Substitutions in an antibody Fv against a Lachnospiraceae acyltransferase

Target acyltransferase: MENAAYISPKCFFGSNKMHFGKGTFINYASFFDGSADIWIGGNCNIGMDCRFITGTHLIEDPSRRAGRYIAEPINIGNGCWIGAGVTILPGVTIGDGTVIGAGAVVTSNCENNSIYAGVPAKLIRRID

Starting Fv, with heavy (HC) and light (LC) chains each numbered sequentially: VH: QVQLQHSGGGLEQPGGSLRISCAASGFTDSVARMSWVRQAPGKGLQWVSTIRVVYGGTHYADSVRGRFTVSRDTSKNMVYLQMNSLRVEDTALYYCVKDNFFKQFWGQGTLVTVSS VL: DIQMTQSPATLSVSPGETVTLSCRASQSVNHVLAWYRHKAGQAPMILVSGGSNRASGAPARFSGSGYGTEFTLTITSLQSEDFAVYYCLQYRTQLYTFGQGTKVEVK

Here is the predicted structure of the unmutated complex.
Amino acid sequence: MENAAYISPKCFFGSNKMHFGKGTFINYASFFDGSADIWIGGNCNIGMDCRFITGTHLIEDPSRRAGRYIAEPINIGNGCWIGAGVTILPGVTIGDGTVIGAGAVVTSNCENNSIYAGVPAKLIRRID
Amino acid sequence: QVQLQHSGGGLEQPGGSLRISCAASGFTDSVARMSWVRQAPGKGLQWVSTIRVVYGGTHYADSVRGRFTVSRDTSKNMVYLQMNSLRVEDTALYYCVKDNFFKQFWGQGTLVTVSS
Amino acid sequence: DIQMTQSPATLSVSPGETVTLSCRASQSVNHVLAWYRHKAGQAPMILVSGGSNRASGAPARFSGSGYGTEFTLTITSLQSEDFAVYYCLQYRTQLYTFGQGTKVEVK
Repeated sequence: MENAAYISPKCFFGSNKMHFGKGTFINYASFFDGSADIWIGGNCNIGMDCRFITGTHLIEDPSRRAGRYIAEPINIGNGCWIGAGVTILPGVTIGDGTVIGAGAVVTSNCENNSIYAGVPAKLIRRID
Repeated sequence: QVQLQHSGGGLEQPGGSLRISCAASGFTDSVARMSWVRQAPGKGLQWVSTIRVVYGGTHYADSVRGRFTVSRDTSKNMVYLQMNSLRVEDTALYYCVKDNFFKQFWGQGTLVTVSS
Repeated sequence: DIQMTQSPATLSVSPGETVTLSCRASQSVNHVLAWYRHKAGQAPMILVSGGSNRASGAPARFSGSGYGTEFTLTITSLQSEDFAVYYCLQYRTQLYTFGQGTKVEVK
């Protein structure tokens, strides 16, 4: 029997560029920016109040620091656990089986089968 | 028309330094990531370094870490590769690459030769 | 680092044939993998990104598939310009890595 992704109430999806794998659970009030594609694999747990940000601006002229717009996709592998209140920035990939501690801000790609936490998120340890 | 224009290649001695650069022009979208890729004579492609325009982050292949520095000038859409402590094995054609998931643009390459 | 291994190392074929090239990653790269064709004297040309998305300007005869550690590029009806070296590239990690290449040559 195929298990579709389960999405809790109050989530925002900014476009149709969201790709969620089978068995993935997305908890309350998470925000999915629609500027570029967001892939989340199968059997992931996404905590409440997460933000998946795919659009941003170049830091440009002092008269308007938010300059030219850019968008980069987010790619989360299979079996990941994303803690509550996590923010993921444009262009980030997270490898299969990785855990992101609650409240982290993920600014760089994360290895497979690891635990990351903090602002900015850093490798805490690898797991088997 | 979109272009990635190379400059700064040439001949250098082992232990020397060289800076190569790449100018991006004609793009309607912002340049989010710039990378350097090289090919030594008779060898395959090797990704050397990447710099992200926003949120920082520079990354290097192990063979060049500590010797090469990638940097950028956002106002001029320029990317630089400062190559210090050059070795003969750094001899290669160096390409700059503008990258996102869906499109990449490659420059024509600039030759760096390291020999005594 | 994630090592990428391509097979076969060399493939001798005739124009018009259909071929399949393989790329294996030492660890999962999700579907964050690209394929390139590289002819001598030219910059590499991207053919496929994201495992299976044909790149803008890439001929329709190229298709990619795979997820995780095993990926393939299929080239239907080989043309004269397709006799070249093909590379896969994982770009999931902070440091991208190429495979060693597969040379496709005329039989």

All structures and binding effects described here were predicted by computation, and none is an experimental finding.

Round 1. Given HC A32V and F101Y with LC Q27F and S28G, the binder was predicted to bind far worse. HC Ala32 and Phe101 had packed on target Glu72 and Pro73. In CDR-L1, LC Gln27 had hydrogen-bonded to target Asn112, and LC Ser28 to Asp96 and Asn112. Phenylalanine and glycine lack polar side chains, a possible cost, but the variant had no reliable pose to examine.

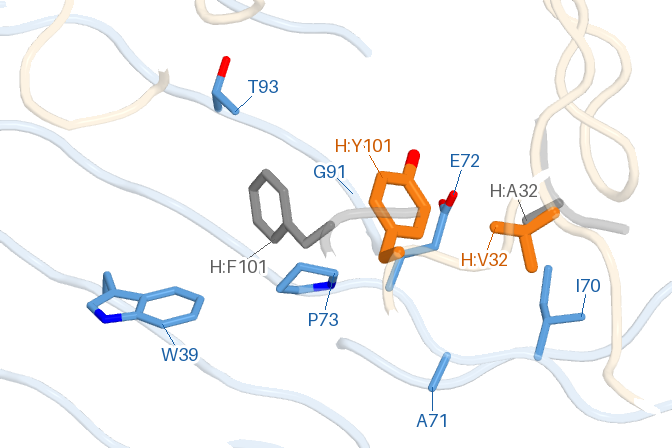
HC F101Y and A32V overlaid on the earlier pose near target Glu72 and Pro73, with old side chains gray, new ones orange and target residues blue. Here and below, any dashes link polar atoms that lie close in one sampled model; the discussion ignores those that don't recur across predictions.

Round 2. Against the incumbent, still the starting design, HC V31Y, R33D and R52W were predicted to leave a far poorer binder. HC Val31 had made no steady contact, but both arginines had formed salt bridges with target Glu72. Placement became uncertain, plausibly because an acid and a neutral ring now stood in for the carboxylate's positive partners.

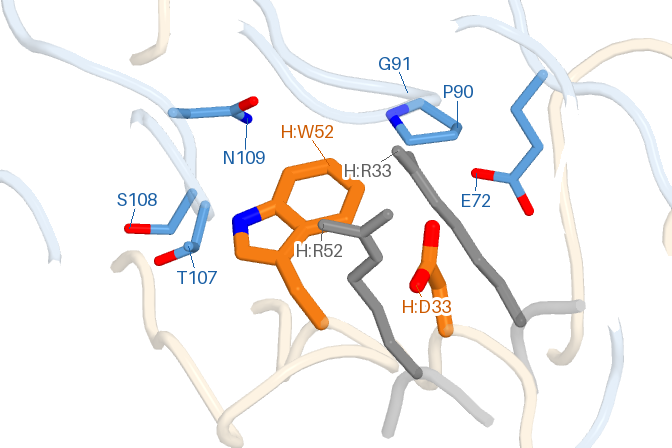
HC R52W and R33D with target Glu72 and Pro90.

Round 3. HC R52M and V54F with LC S28R and T93I were a large predicted loss for binding. Methionine could not reproduce the HC Arg52 salt bridge, and phenylalanine added bulk where HC Val54, also in CDR-H2, had fitted against target Thr56, Leu58 and Ile70. Without a dependable pose, these costs could not be separated from the LC changes.

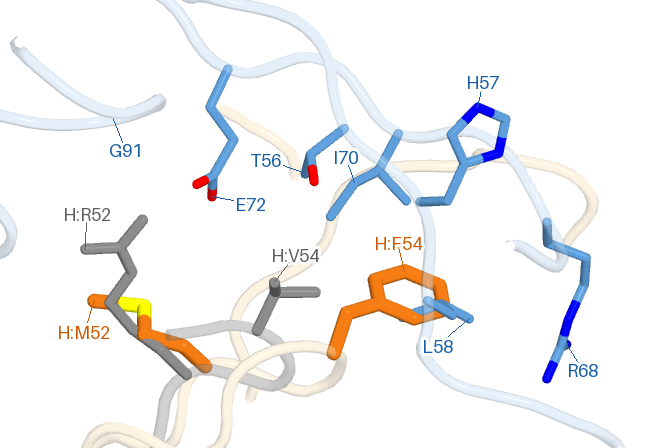
HC V54F and R52M overlaid on the earlier pose near target Thr56, Leu58, Ile70 and Glu72.

Round 4. When HC F102S, LC S28N and LC Y91T were introduced, predicted affinity fell. HC Phe102 had only grazed target Trp39, and LC Tyr91 had no steady partner. Asparagine may have fitted the hydrogen bonds of LC Ser28 poorly, or the lost rings may have supported the CDR3 loops. The model could not place the variant securely.

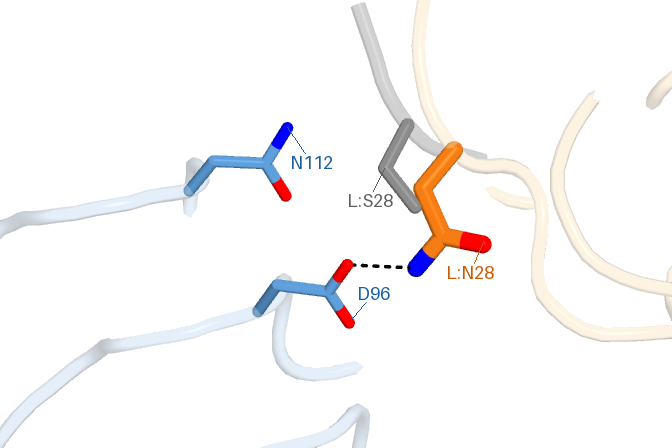
LC S28N with target Asp96 and Asn112.

Round 5. The variant carrying HC S30Y, A32Q and F102S with LC Q94S was predicted to bind far less tightly than the incumbent. In CDR-H1, HC Ser30 had lain against target Leu58 and Ile70 and hydrogen-bonded to the Tyr69 backbone. Larger residues there and at HC 32 may have crowded the surface, although no clear pose emerged.

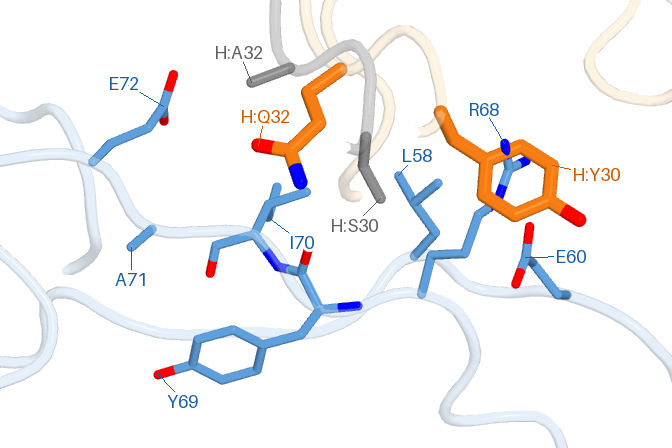
HC S30Y and A32Q overlaid on the earlier pose near target Leu58, Tyr69, Ile70 and Glu72.

Round 6. What HC R52Y and F101V with LC V32L and Y91L did was sharply reduce predicted binding. Tyrosine removed the charge that HC Arg52 had offered target Glu72, while the side chains packing on target Pro73 (HC Phe101) and Asn75 (LC Val32) changed size. Either could have mattered, and the binding mode was unresolved.

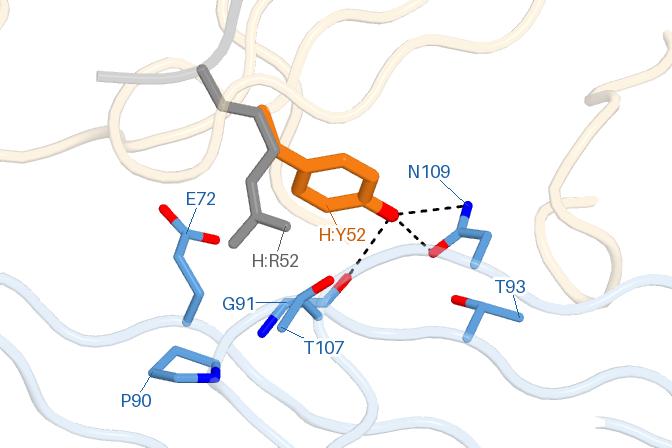
HC R52Y with target Glu72 and Pro90.

Round 7. With HC A32S, R52L and Y55F and LC T93I, the binder was expected to bind far worse. HC Tyr55 had packed on target Thr56, Leu89 and Pro90 and hydrogen-bonded to Thr56. Phenylalanine kept the ring without its hydroxyl, and leucine again left HC 52 uncharged. No convincing pose was found, so the cause remained open.

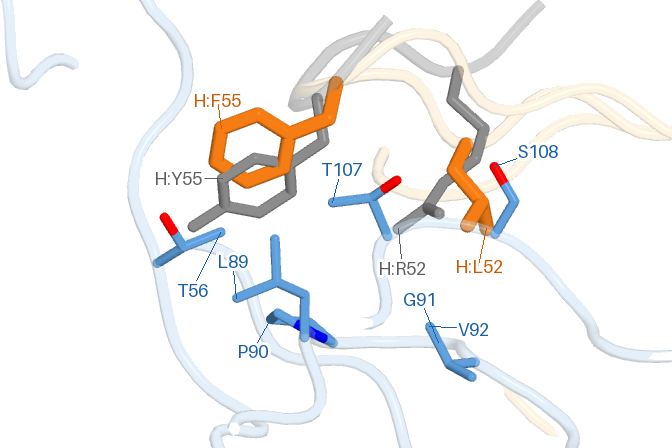
HC R52L and Y55F with target Thr56, Leu89 and Pro90.

Round 8. Relative to the incumbent, HC V54Y, Y55N and F101W with LC R92N were predicted to give a far weaker binder. LC Arg92, in CDR-L3, had lain along target Thr93 and Gly95 and hydrogen-bonded to Thr93, Asn109 and Cys110. Short asparagines there and at HC 55 probably offered less packing surface, but the complex could not be modelled with confidence.

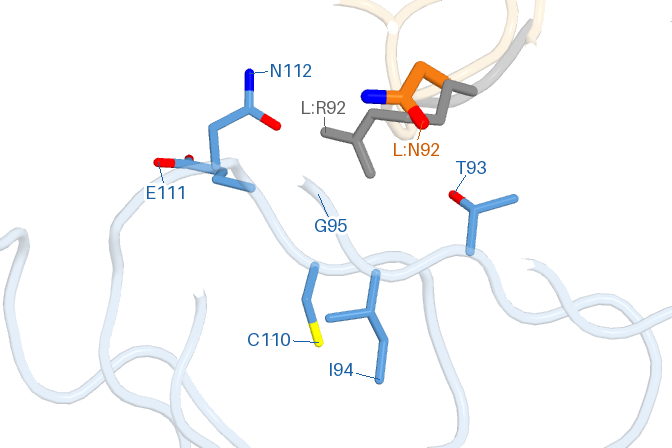
LC R92N overlaid on the earlier pose near target Thr93, Gly95 and Cys110.

Round 9. HC A32L and R52K with LC N30M and H31R were a large predicted gain, and the variant became the incumbent. The pose shifted. HC Lys52 kept its charge but traded target Glu72 and Pro90 for hydrogen bonds to Ser108 and the Thr107 backbone, while HC Leu32 brushed Leu58, Ile70 and Glu72. LC Met30 packed on target Thr93 in place of hydrogen bonds to Asn75 and Ile94, and LC Arg31 retained packing on Trp39. The LC Tyr91 backbone gained a bond to target Asn109, while HC Val53 and Val54 lost packing. Flexible side chains may have allowed a better seating, though no substitution was tested alone.

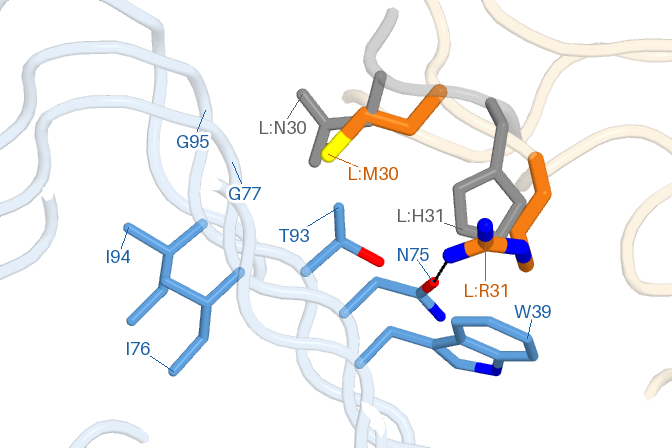
LC N30M and H31R with target Trp39, Asn75 and Thr93.

Round 10. When HC D29V, S30Y and H59L were added, predicted affinity fell steeply. The replaced residues had made only slight contacts. HC Tyr30 packed on target Ile59 and formed a backbone hydrogen bond with it, but the pose moved and LC contacts with target Thr93 and Asn109 lapsed. The local gain may have come at the expense of the overall fit.

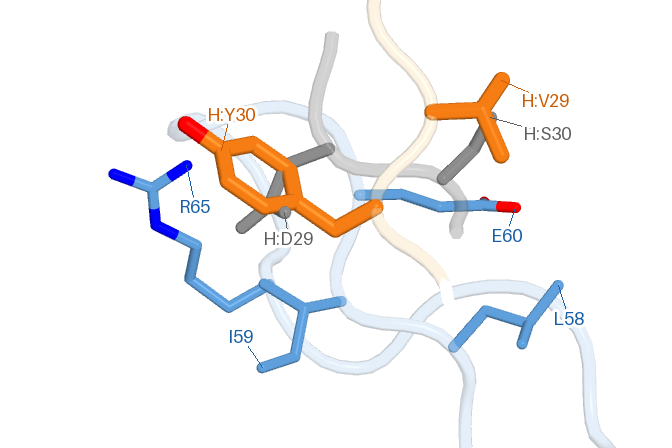
HC S30Y and D29V with target Leu58, Ile59 and Glu60.

Round 11. The variant with HC S30G, Y55A and F101L and LC T93P was predicted to bind far less tightly, and its position was uncertain. Alanine removed the HC Tyr55 ring from target Leu89 and Thr107. Proline, which is rigid and lacks an amide hydrogen, may have disturbed the backbone bond between LC Thr93 and target Asn109.

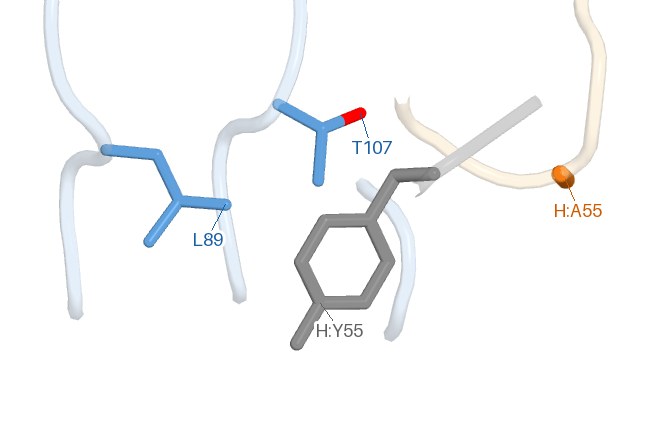
HC Y55A overlaid on the earlier pose near target Leu89 and Thr107.

Round 12. The effect of HC T28S and S30L with LC Y91F and R92G was to cut predicted binding sharply. In a shifted pose, HC Leu30 gained packing on target Leu58, Arg68 and Ile70. However, both LC positions lost their backbone bonds to target Asn109, and LC 92 also lost its hold on Thr93 and Cys110. Glycine may have loosened CDR-L3.

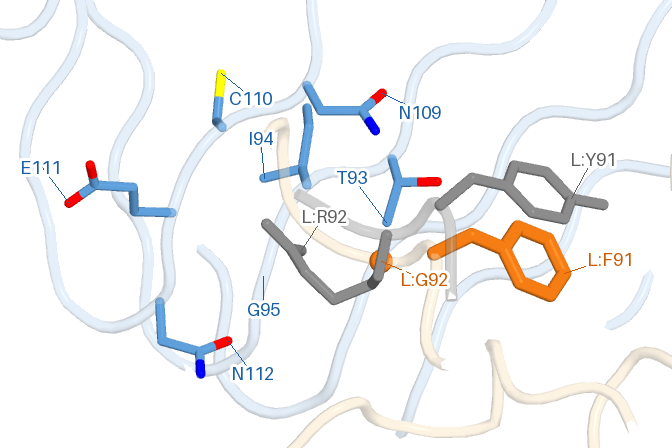
LC R92G and Y91F with target Thr93, Asn109 and Cys110.

Round 13. Given HC V54I and N100R with LC M30Q and T93S, the binder was predicted to bind about as before, and the incumbent stayed. HC Ile54 packed on target Ile59, and HC 100 moved from Glu72 to Ile70. LC Gln30 exchanged packing on target Thr93 for a bond to the Ile94 backbone, while LC Ser93 preserved the backbone bond to Asn109. These trades apparently balanced.

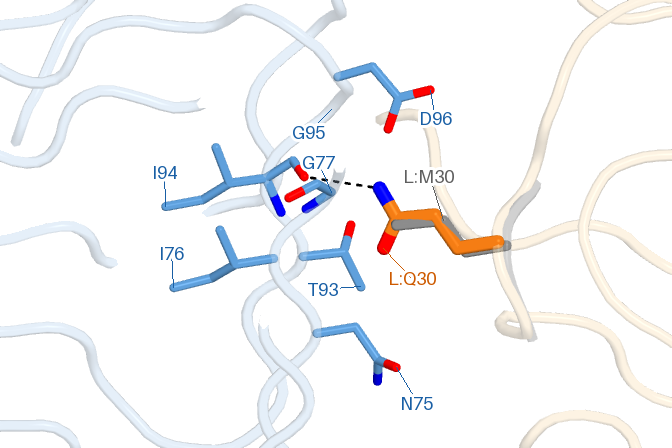
LC M30Q with target Thr93 and Ile94.

Round 14. Against the incumbent, HC D29K, S30K and V54W with LC R31I were predicted to leave a far poorer binder. The HC positions had only skimmed target residues 58 to 60, whereas LC Arg31 had packed on Trp39. The lysines may have been repelled by nearby target Arg65 and Arg68, but no trustworthy pose was available to check this.

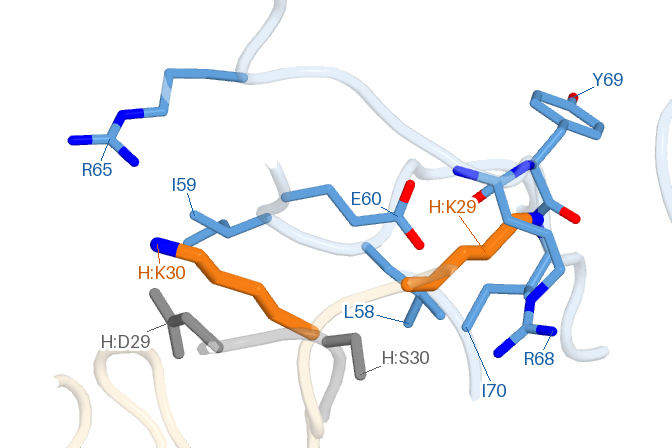
HC S30K and D29K overlaid on the earlier pose near target Glu60, Arg65 and Arg68.

Round 15. HC S30G and F101G with LC R92M were a predicted gain and were carried forward. LC Met92 lost the bond to target Cys110 but packed on Gly95, with its backbone bonded to Thr93 and Asn109. The glycines, like their predecessors, made little contact. They may have made room for their neighbours, since HC Leu32 now packed on target Glu72, and HC Phe102 on Arg68 and Ile70. Contacts from HC Lys52, LC Met30 and LC Thr93 lapsed, so these were evidently dispensable. HC S30G had also appeared in round 11 and could not be credited alone.

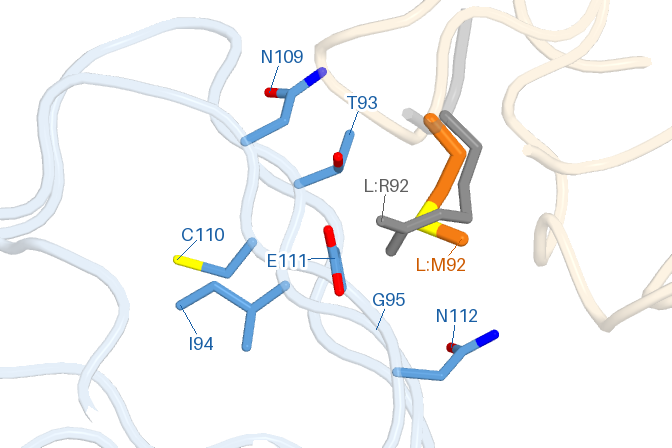
LC R92M with target Thr93, Gly95 and Asn109.

Round 16. When HC Y55D, G56I and N100Y and LC R31L were introduced, predicted affinity dropped. HC Asp55 lost the tyrosine's packing on target Leu89, Pro90 and Thr107 and its bond to the Pro90 backbone. HC Ile56 lost the backbone bond to target Ser108, and LC Leu31 kept Trp39 but lost the bond to Asn75. New hydrogen bonds from HC Lys52 apparently did not compensate.

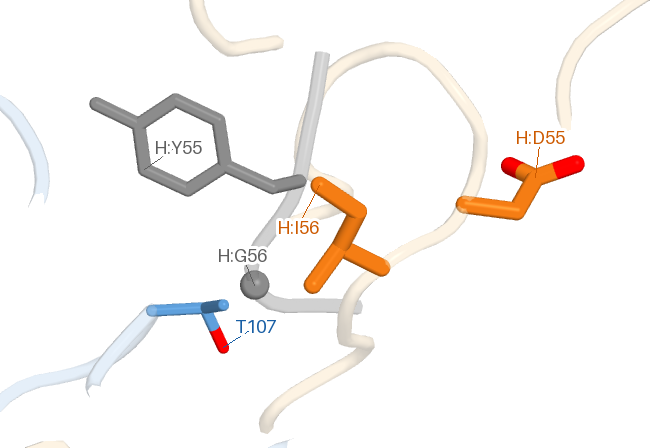
HC Y55D and G56I near target Thr107, with the old binder overlaid on the new pose.

The best design was that of round 15, which had a confidently modelled interface and was predicted to bind far better than the start. It carried HC S30G, A32L, R52K and F101G with LC N30M, H31R and R92M.

Its sequence was: VH: QVQLQHSGGGLEQPGGSLRISCAASGFTDGVLRMSWVRQAPGKGLQWVSTIKVVYGGTHYADSVRGRFTVSRDTSKNMVYLQMNSLRVEDTALYYCVKDNGFKQFWGQGTLVTVSS VL: DIQMTQSPATLSVSPGETVTLSCRASQSVMRVLAWYRHKAGQAPMILVSGGSNRASGAPARFSGSGYGTEFTLTITSLQSEDFAVYYCLQYMTQLYTFGQGTKVEVK

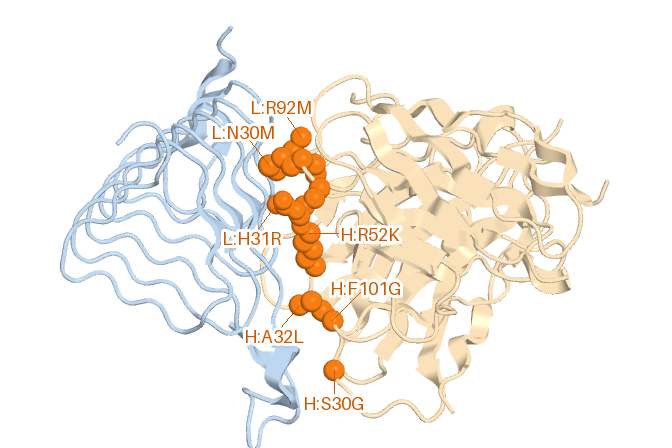
The final complex, with the target pale blue, the binder pale orange and side chains differing from the start as orange spheres.

For this target, the predictions favored nonpolar packing flanked by matched charges. HC Leu32 and Phe102 covered the patch around target Ile70, while HC Asp29 and Arg33 formed salt bridges with Arg68 and Glu72. HC Tyr55 supplied a ring for target Leu89, Pro90 and Thr107, and HC Gly56 a backbone bond to Ser108.

On the other chain, they favored polar LC Gln27 and Ser28 at target Asn112, and long, flexible side chains nearby: LC Met30 along target residues 75 to 77, LC Arg31 at Trp39 and Asn75, and LC Met92 on Gly95. LC Val32 packed on target Asn75 and Thr93, while LC Tyr91, Met92 and Gln94 hydrogen-bonded to Asn109.

The changes to avoid, each seen only alongside other substitutions, were an uncharged HC 52, replacement of HC Tyr55, bulk at HC 30, an aromatic HC 54, and a short side chain at LC 92.